Interviewer: An arginine, with its long, positively charged side chain, stands out from a loop of this Micromonospora flavin reductase. A nanobody faces that loop and the neighbouring helices.

The target sequence is: MSRRPRPHQPMRPAWLCRNCAAPWPCAPAQLHLATEFYGHSVALAFYLAANMQDAVHDLYSLGVHPDPRALHARFLGWLSLTRRPHRYDVR

The starting nanobody is: QVQLVESGGGLVQPGGRLRLSCAASGFTFRIYTMQWYRQSPGTERELVAAISPDGGKTDYGDSVKGRFTISRDNAKTTVYLEMNSLKPEDTATYYCSAALVLDVYWGRGTQVTVSS

Co-folded model of the target and the binder:
Amino acid sequence: MSRRPRPHQPMRPAWLCRNCAAPWPCAPAQLHLATEFYGHSVALAFYLAANMQDAVHDLYSLGVHPDPRALHARFLGWLSLTRRPHRYDVR
Amino acid sequence: QVQLVESGGGLVQPGGRLRLSCAASGFTFRIYTMQWYRQSPGTERELVAAISPDGGKTDYGDSVKGRFTISRDNAKTTVYLEMNSLKPEDTATYYCSAALVLDVYWGRGTQVTVSS
């Protein structure tokens, strides 16, 4: 059984990290999630999409209609940055 | 254009009290979560207290629960932090913040020093 909740959890409805004040998912949260869901990228994508939907719900409850591209970039866009680190330069 | 101006910081003895205020302007205050974070040199910024837009929900950092109280006055666009039973460990720069998912604003901070 877990001894306590994982650090770097979001504070709703603001969606800032409770630990470091960065917009959630913050860099430490991204690292923890990538590690926890290693080999299970579809499950990770669904987990993040559910959190994004919760943020949409929080905004709509406050009468705000967010740009869906901005929310997608915030919650899911970092997944493309988990590619292998080596890249050659052009030429 | 957006401004968050903290006031009320200072030097206080252990066991003392302070009240911080944060005056906000330039945005629709009533729909933002308001919060206080604090930071000491060499540490990460940490949550002190947060209050929902309507004031109905509050959240506190573990080290300040029972001693600090956050409140807001939407008519005055001001958020407050009542700090009681202050300890040397509470010494930090205290930052007012307003957030609504994609929008985050920060004040410049006010220093609180708890020392004998």

Numbering runs sequentially along each chain, without an antibody scheme. How do we know what binds?

Designer: Every structure and binding outcome here is predicted, and none is measured. Each round makes substitutions in the reference, meaning the best nanobody so far.

Interviewer: What about glycine in place of Ala99, which rests against the target's Ala14 and Leu16 from CDR3?

Designer: Predicted binding is essentially unchanged, so the reference stays. Glycine only grazes Ala14, suggesting that the lost methyl group contributes little.

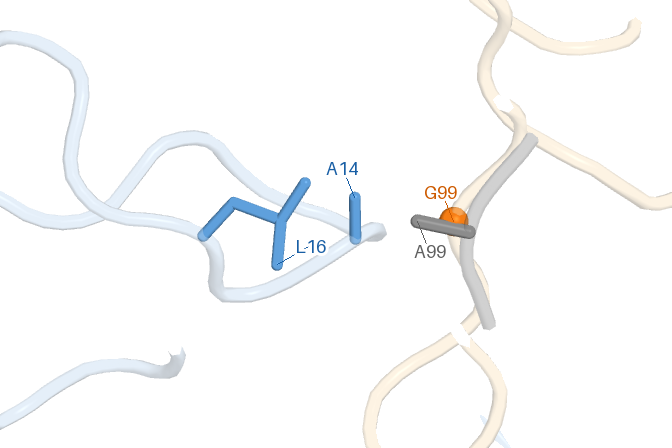
Glycine in place of Ala99 beside Ala14 and Leu16, with old side chains gray, new ones orange and target residues blue. Only one of the repeated predictions is pictured each time, with dashes for its possible hydrogen bonds; the text follows the consensus of the predictions, so the two can differ.

Interviewer: Asp59 in CDR2 forms a salt bridge with that target arginine, Arg18. And serine in its place?

Designer: That is predicted to impair binding severely. No reliable pose emerges, probably because short, neutral serine cannot replace the charge pairing.

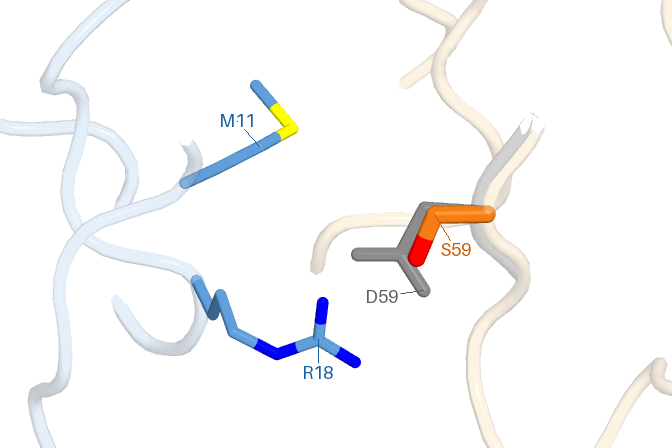
Serine in place of Asp59, overlaid on the reference pose near Met11 and Arg18.

Interviewer: Take serine in place of Thr33, phenylalanine in place of Ser97 and glutamine in place of Leu100. The originals touch the target's Ala14, Leu16 (lightly) and Leu59, respectively.

Designer: Together they are predicted to impair binding greatly. The model cannot place the nanobody with confidence, and no single substitution can be blamed.

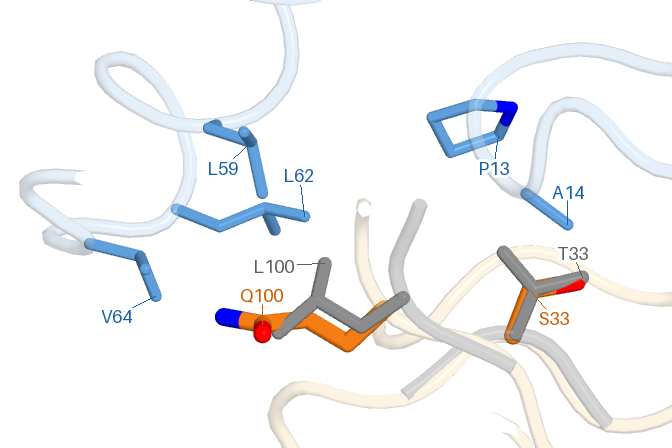
Serine in place of Thr33 and glutamine in place of Leu100, overlaid on the reference pose near Ala14 and Leu59.

Interviewer: Ser52 in CDR2 has no consistent target contact. What does threonine do there?

Designer: It is predicted to improve binding and joins the reference. Threonine brushes the target's Pro13, so its extra methyl may offer the proline ring a little nonpolar surface.

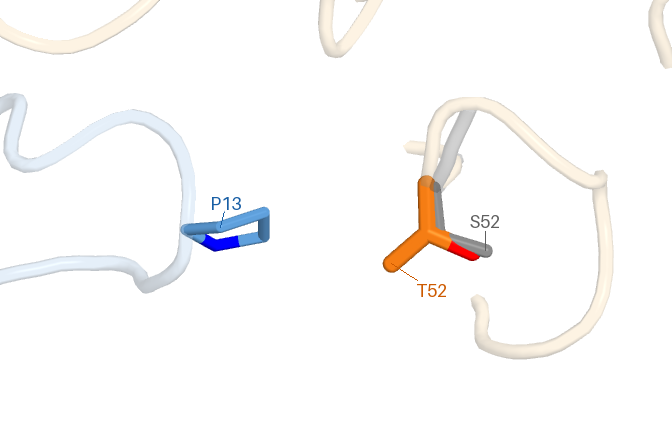
Threonine in place of Ser52, beside Pro13.

Interviewer: How about isoleucine in place of Val104, which lies against the target's Leu16?

Designer: This is predicted to improve binding, and it is carried forward. Isoleucine still meets Leu16, while framework Tyr37 gains a hydrogen bond to the target's Arg18 backbone. The larger hydrophobic side chain may seat the loop more snugly.

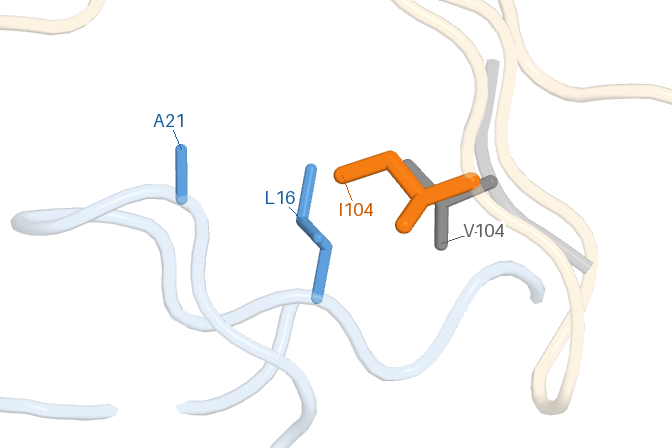
Isoleucine in place of Val104, with Leu16 and Ala21.

Interviewer: And asparagine in place of Leu100, which leans on the target's helical Leu59?

Designer: The substitution is predicted to impair binding sharply. Asparagine only skims the target's Ala14 and Leu59. Despite gains elsewhere, the nanobody loses hydrogen bonds from Val101 to Ala14 and from Tyr37 to Arg18. In this setting, leucine seems to steady CDR3.

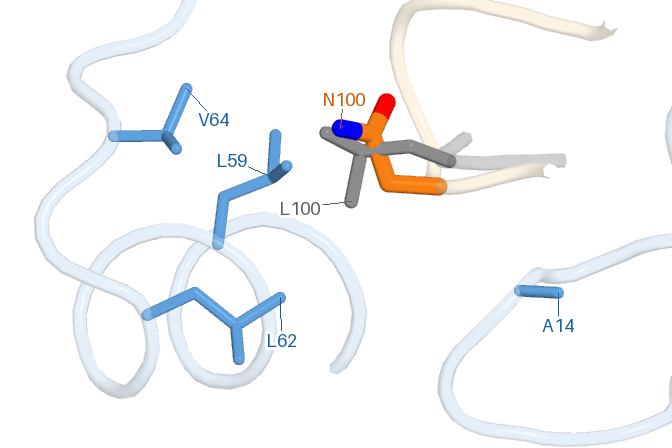
Asparagine in place of Leu100, near Ala14 and Leu59.

Interviewer: Val101 touches the target's Trp15 and Leu59, and its backbone hydrogen-bonds to Ala14 and Arg74. What about alanine?

Designer: Alanine is predicted to impair binding badly. Of those contacts it keeps only Leu59, and neighbouring Leu100 shifts to the target's Val64. The loop apparently settles differently here without valine's bulk.

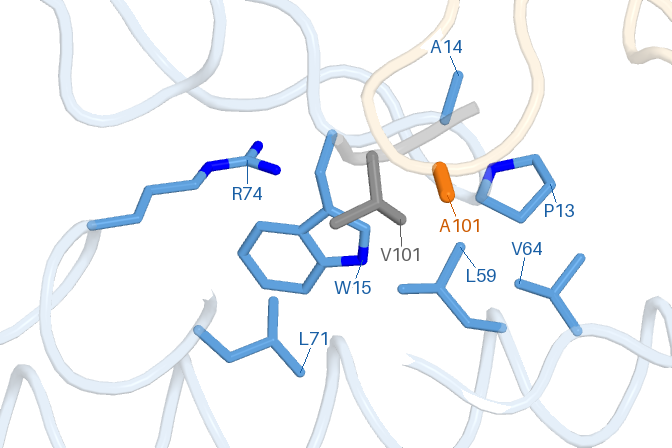
Alanine in place of Val101, near Ala14, Trp15, Leu59 and Arg74.

Interviewer: What follows from isoleucine in place of Pro53, the CDR2 residue against the target's Pro13 and Leu62?

Designer: It is predicted to impair binding substantially. Leu62 stays in contact but Pro13 does not, and the nanobody's Tyr37 and Tyr60 lose their hydrogen bonds to the target's Arg18. Proline's rigid ring may hold CDR2 in shape.

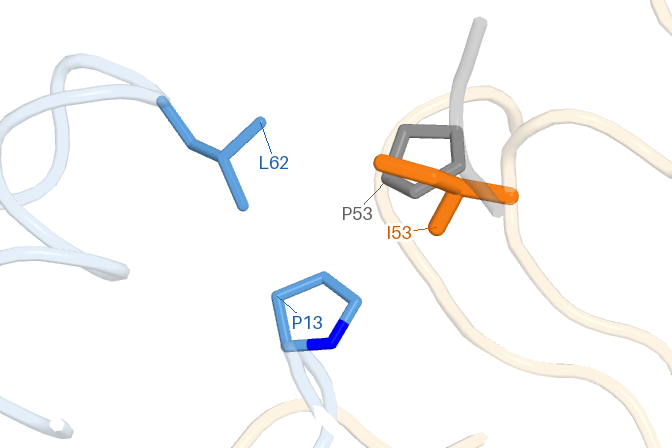
Isoleucine in place of Pro53, with Pro13 and Leu62.

Interviewer: Suppose isoleucine goes in place of Val101, with its contacts to the target's Ala14, Trp15, Leu59 and Arg74.

Designer: That too is predicted to impair binding heavily. Isoleucine retains Leu59 and Arg74 and reaches the target's Leu71, but gives up Trp15 and the Ala14 hydrogen bond. The added bulk may nudge CDR3 out of position.

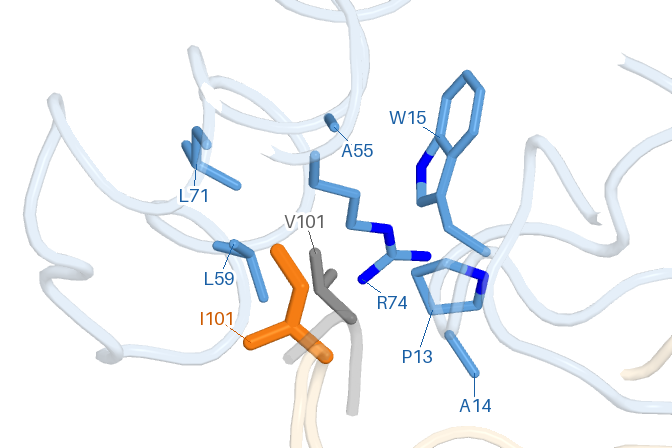
Isoleucine in place of Val101, near Trp15, Leu59, Leu71 and Arg74.

Interviewer: Ala50 in CDR2 sits against the target's Met11. How does isoleucine fare there?

Designer: It is predicted to impair binding by a wide margin. The Met11 contact persists, but the nanobody's Tyr37 loses its bond to the target's Arg18 backbone. There may be too little room for a branched side chain.

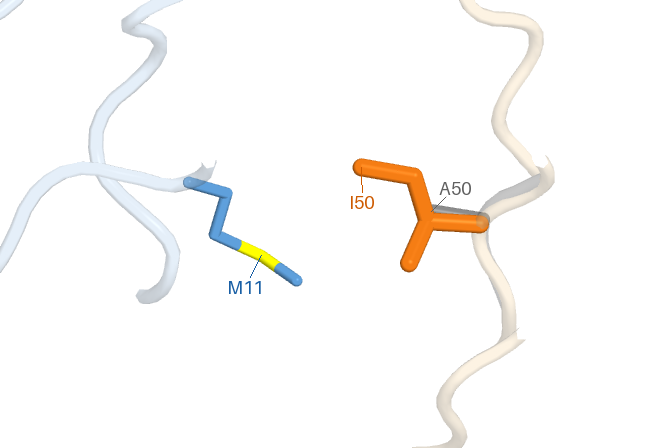
Isoleucine in place of Ala50, beside Met11.

Interviewer: Consider tyrosine in place of Asp59, with isoleucine in place of both Val101 and Leu102. On the target, Asp59 pairs with Arg18, Val101 lies against Trp15 and Leu59, and Leu102 meets Ala70 and Leu71.

Designer: The combination is predicted to impair binding severely, and it yields no dependable pose. Removing the salt bridge and repeating isoleucine at 101 are both plausible causes, while the effect at 102 cannot be separated.

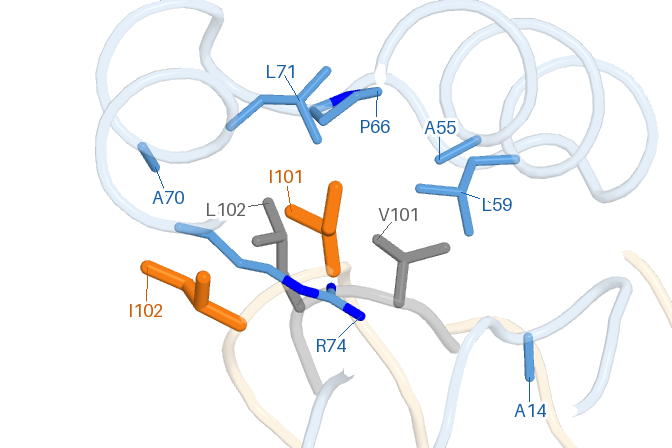
Isoleucine in place of Val101 and Leu102, near Leu59, Ala70, Leu71 and Arg74.

Interviewer: What about serine alone in place of Thr33, the CDR1 residue against the target's Ala14?

Designer: By itself it is predicted to improve binding, so the reference takes it on. Serine touches the target's Pro13 and Ala14 only lightly. Those contacts do not explain the gain, though a smaller side chain may ease crowding.

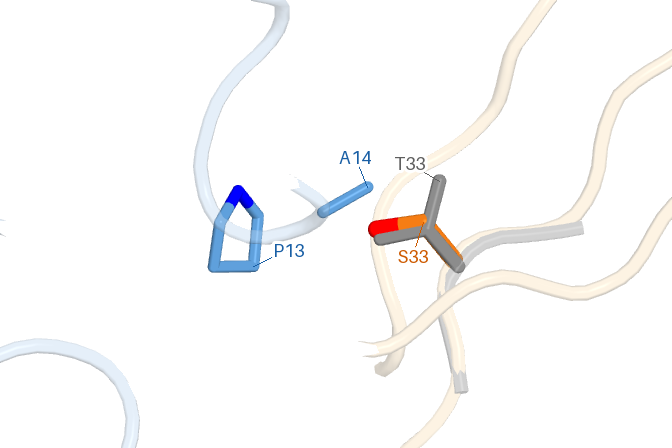
Serine in place of Thr33, with Pro13 and Ala14.

Interviewer: With Ser33 present, what does alanine do in place of Val101, which still meets the target's Ala14, Trp15, Leu59 and Arg74?

Designer: Again it is predicted to impair binding greatly, now with no trustworthy pose. Ser33 apparently cannot make up for valine's lost packing.

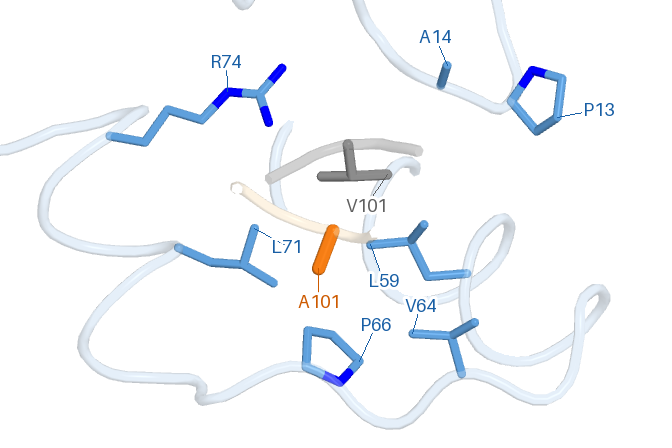
Alanine in place of Val101, near Ala14, Leu59 and Arg74.

Interviewer: Now combine glycine in place of Ser97, asparagine in place of Leu100 and alanine in place of Val101. Ser97 grazes the target's Leu16, Leu100 touches Leu59, and Val101 has those same contacts.

Designer: This set is predicted to improve binding and becomes the reference. Gly97 has no lasting contact, Asn100 rests on Leu59, and Ala101 keeps Trp15, Leu59 and the Arg74 bond, though not the one to Ala14. The nanobody's Ser33 now hydrogen-bonds to Ala14's backbone, while its Ile31 and Tyr37 gain the target's Val64 and Met11.

Asn100 and Ala101 each fare poorly alone, so CDR3 may be adjusting as a unit, perhaps helped by glycine's flexibility. No single substitution can take the credit.

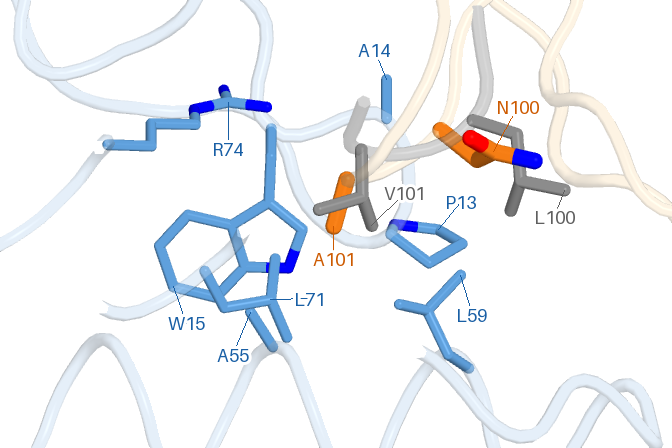
Asparagine in place of Leu100 and alanine in place of Val101, near Ala14, Trp15, Leu59 and Arg74.

Interviewer: And tyrosine in place of Ala99, still against the target's Ala14 and Leu16?

Designer: Tyrosine is predicted to impair binding drastically. No convincing pose is found. Since glycine is tolerated here, the aromatic ring is probably too large.

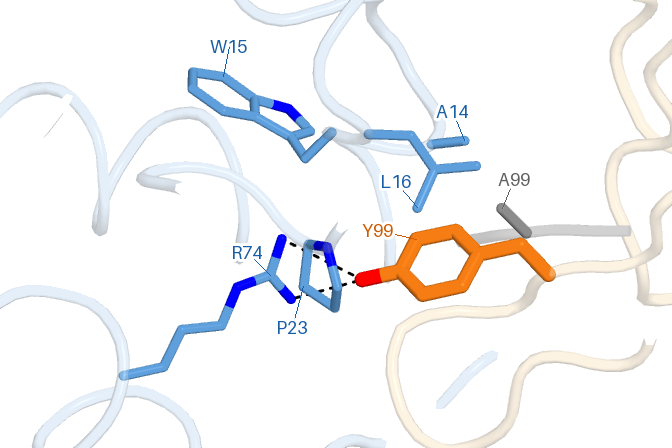
Tyrosine in place of Ala99, near Ala14, Trp15 and Leu16.

Interviewer: What about methionine in place of Thr52, proline in place of Asp59 and glutamate in place of Ala101? On the target, Thr52 touches Pro13, Asp59 pairs with Arg18, and Ala101 meets Trp15, Leu59 and Arg74.

Designer: These are predicted to impair binding severely, leaving the pose uncertain. Losing the salt bridge and putting a charge among hydrophobic residues could each contribute, but their effects cannot be untangled.

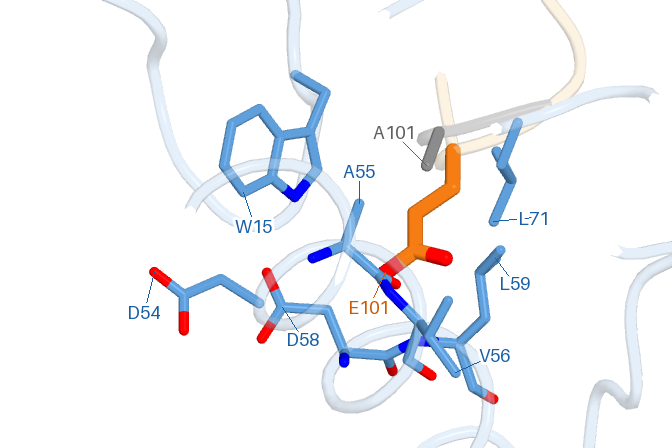
Glutamate in place of Ala101, overlaid on the reference pose near Trp15, Asp58 and Leu59.

Interviewer: Which design comes out best overall?

Designer: The one carrying Ser33, Thr52, Gly97, Asn100, Ala101 and Ile104. It is predicted to bind far better than the start, with a confidently modelled interface.

Its sequence is: QVQLVESGGGLVQPGGRLRLSCAASGFTFRIYSMQWYRQSPGTERELVAAITPDGGKTDYGDSVKGRFTISRDNAKTTVYLEMNSLKPEDTATYYCGAANALDIYWGRGTQVTVSS

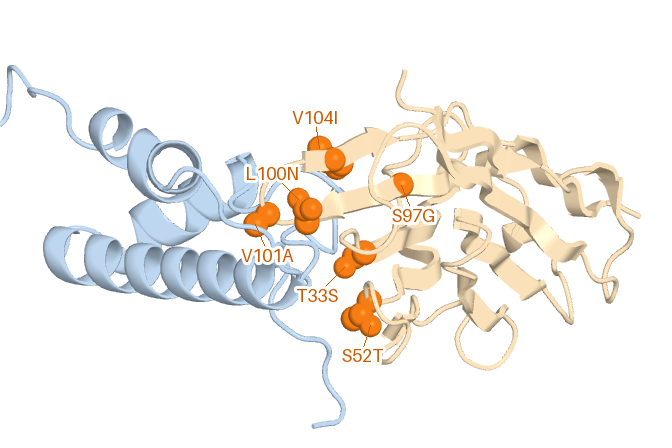
The final complex, with the target pale blue, the nanobody pale orange and side chains that differ from the start as orange spheres.

Interviewer: So what does this target want from a binder?

Designer: The predictions favor an acidic partner for the target's Arg18, supplied by Asp59 and supported by hydrogen bonds from Tyr37 and the backbone of Tyr60. The nanobody's Asp62 also pairs with the target's Arg4, though no round tests it.

Along the target loop, they favor small residues at nanobody positions 33, 50 and 99, threonine at 52 and proline at 53 against Pro13, and hydrophobic isoleucine at 104 against Leu16. Toward the helices, they favor CDR3 packing around the target's Leu59 and Leu71, with leucine at 102 and a backbone bond from 101 to Arg74. Gly97, Asn100 and Ala101 are favored as a set.

They argue against removing the charge at 59, adding bulk at 50, 99 or 101, giving up Pro53, or substituting 100 or 101 alone.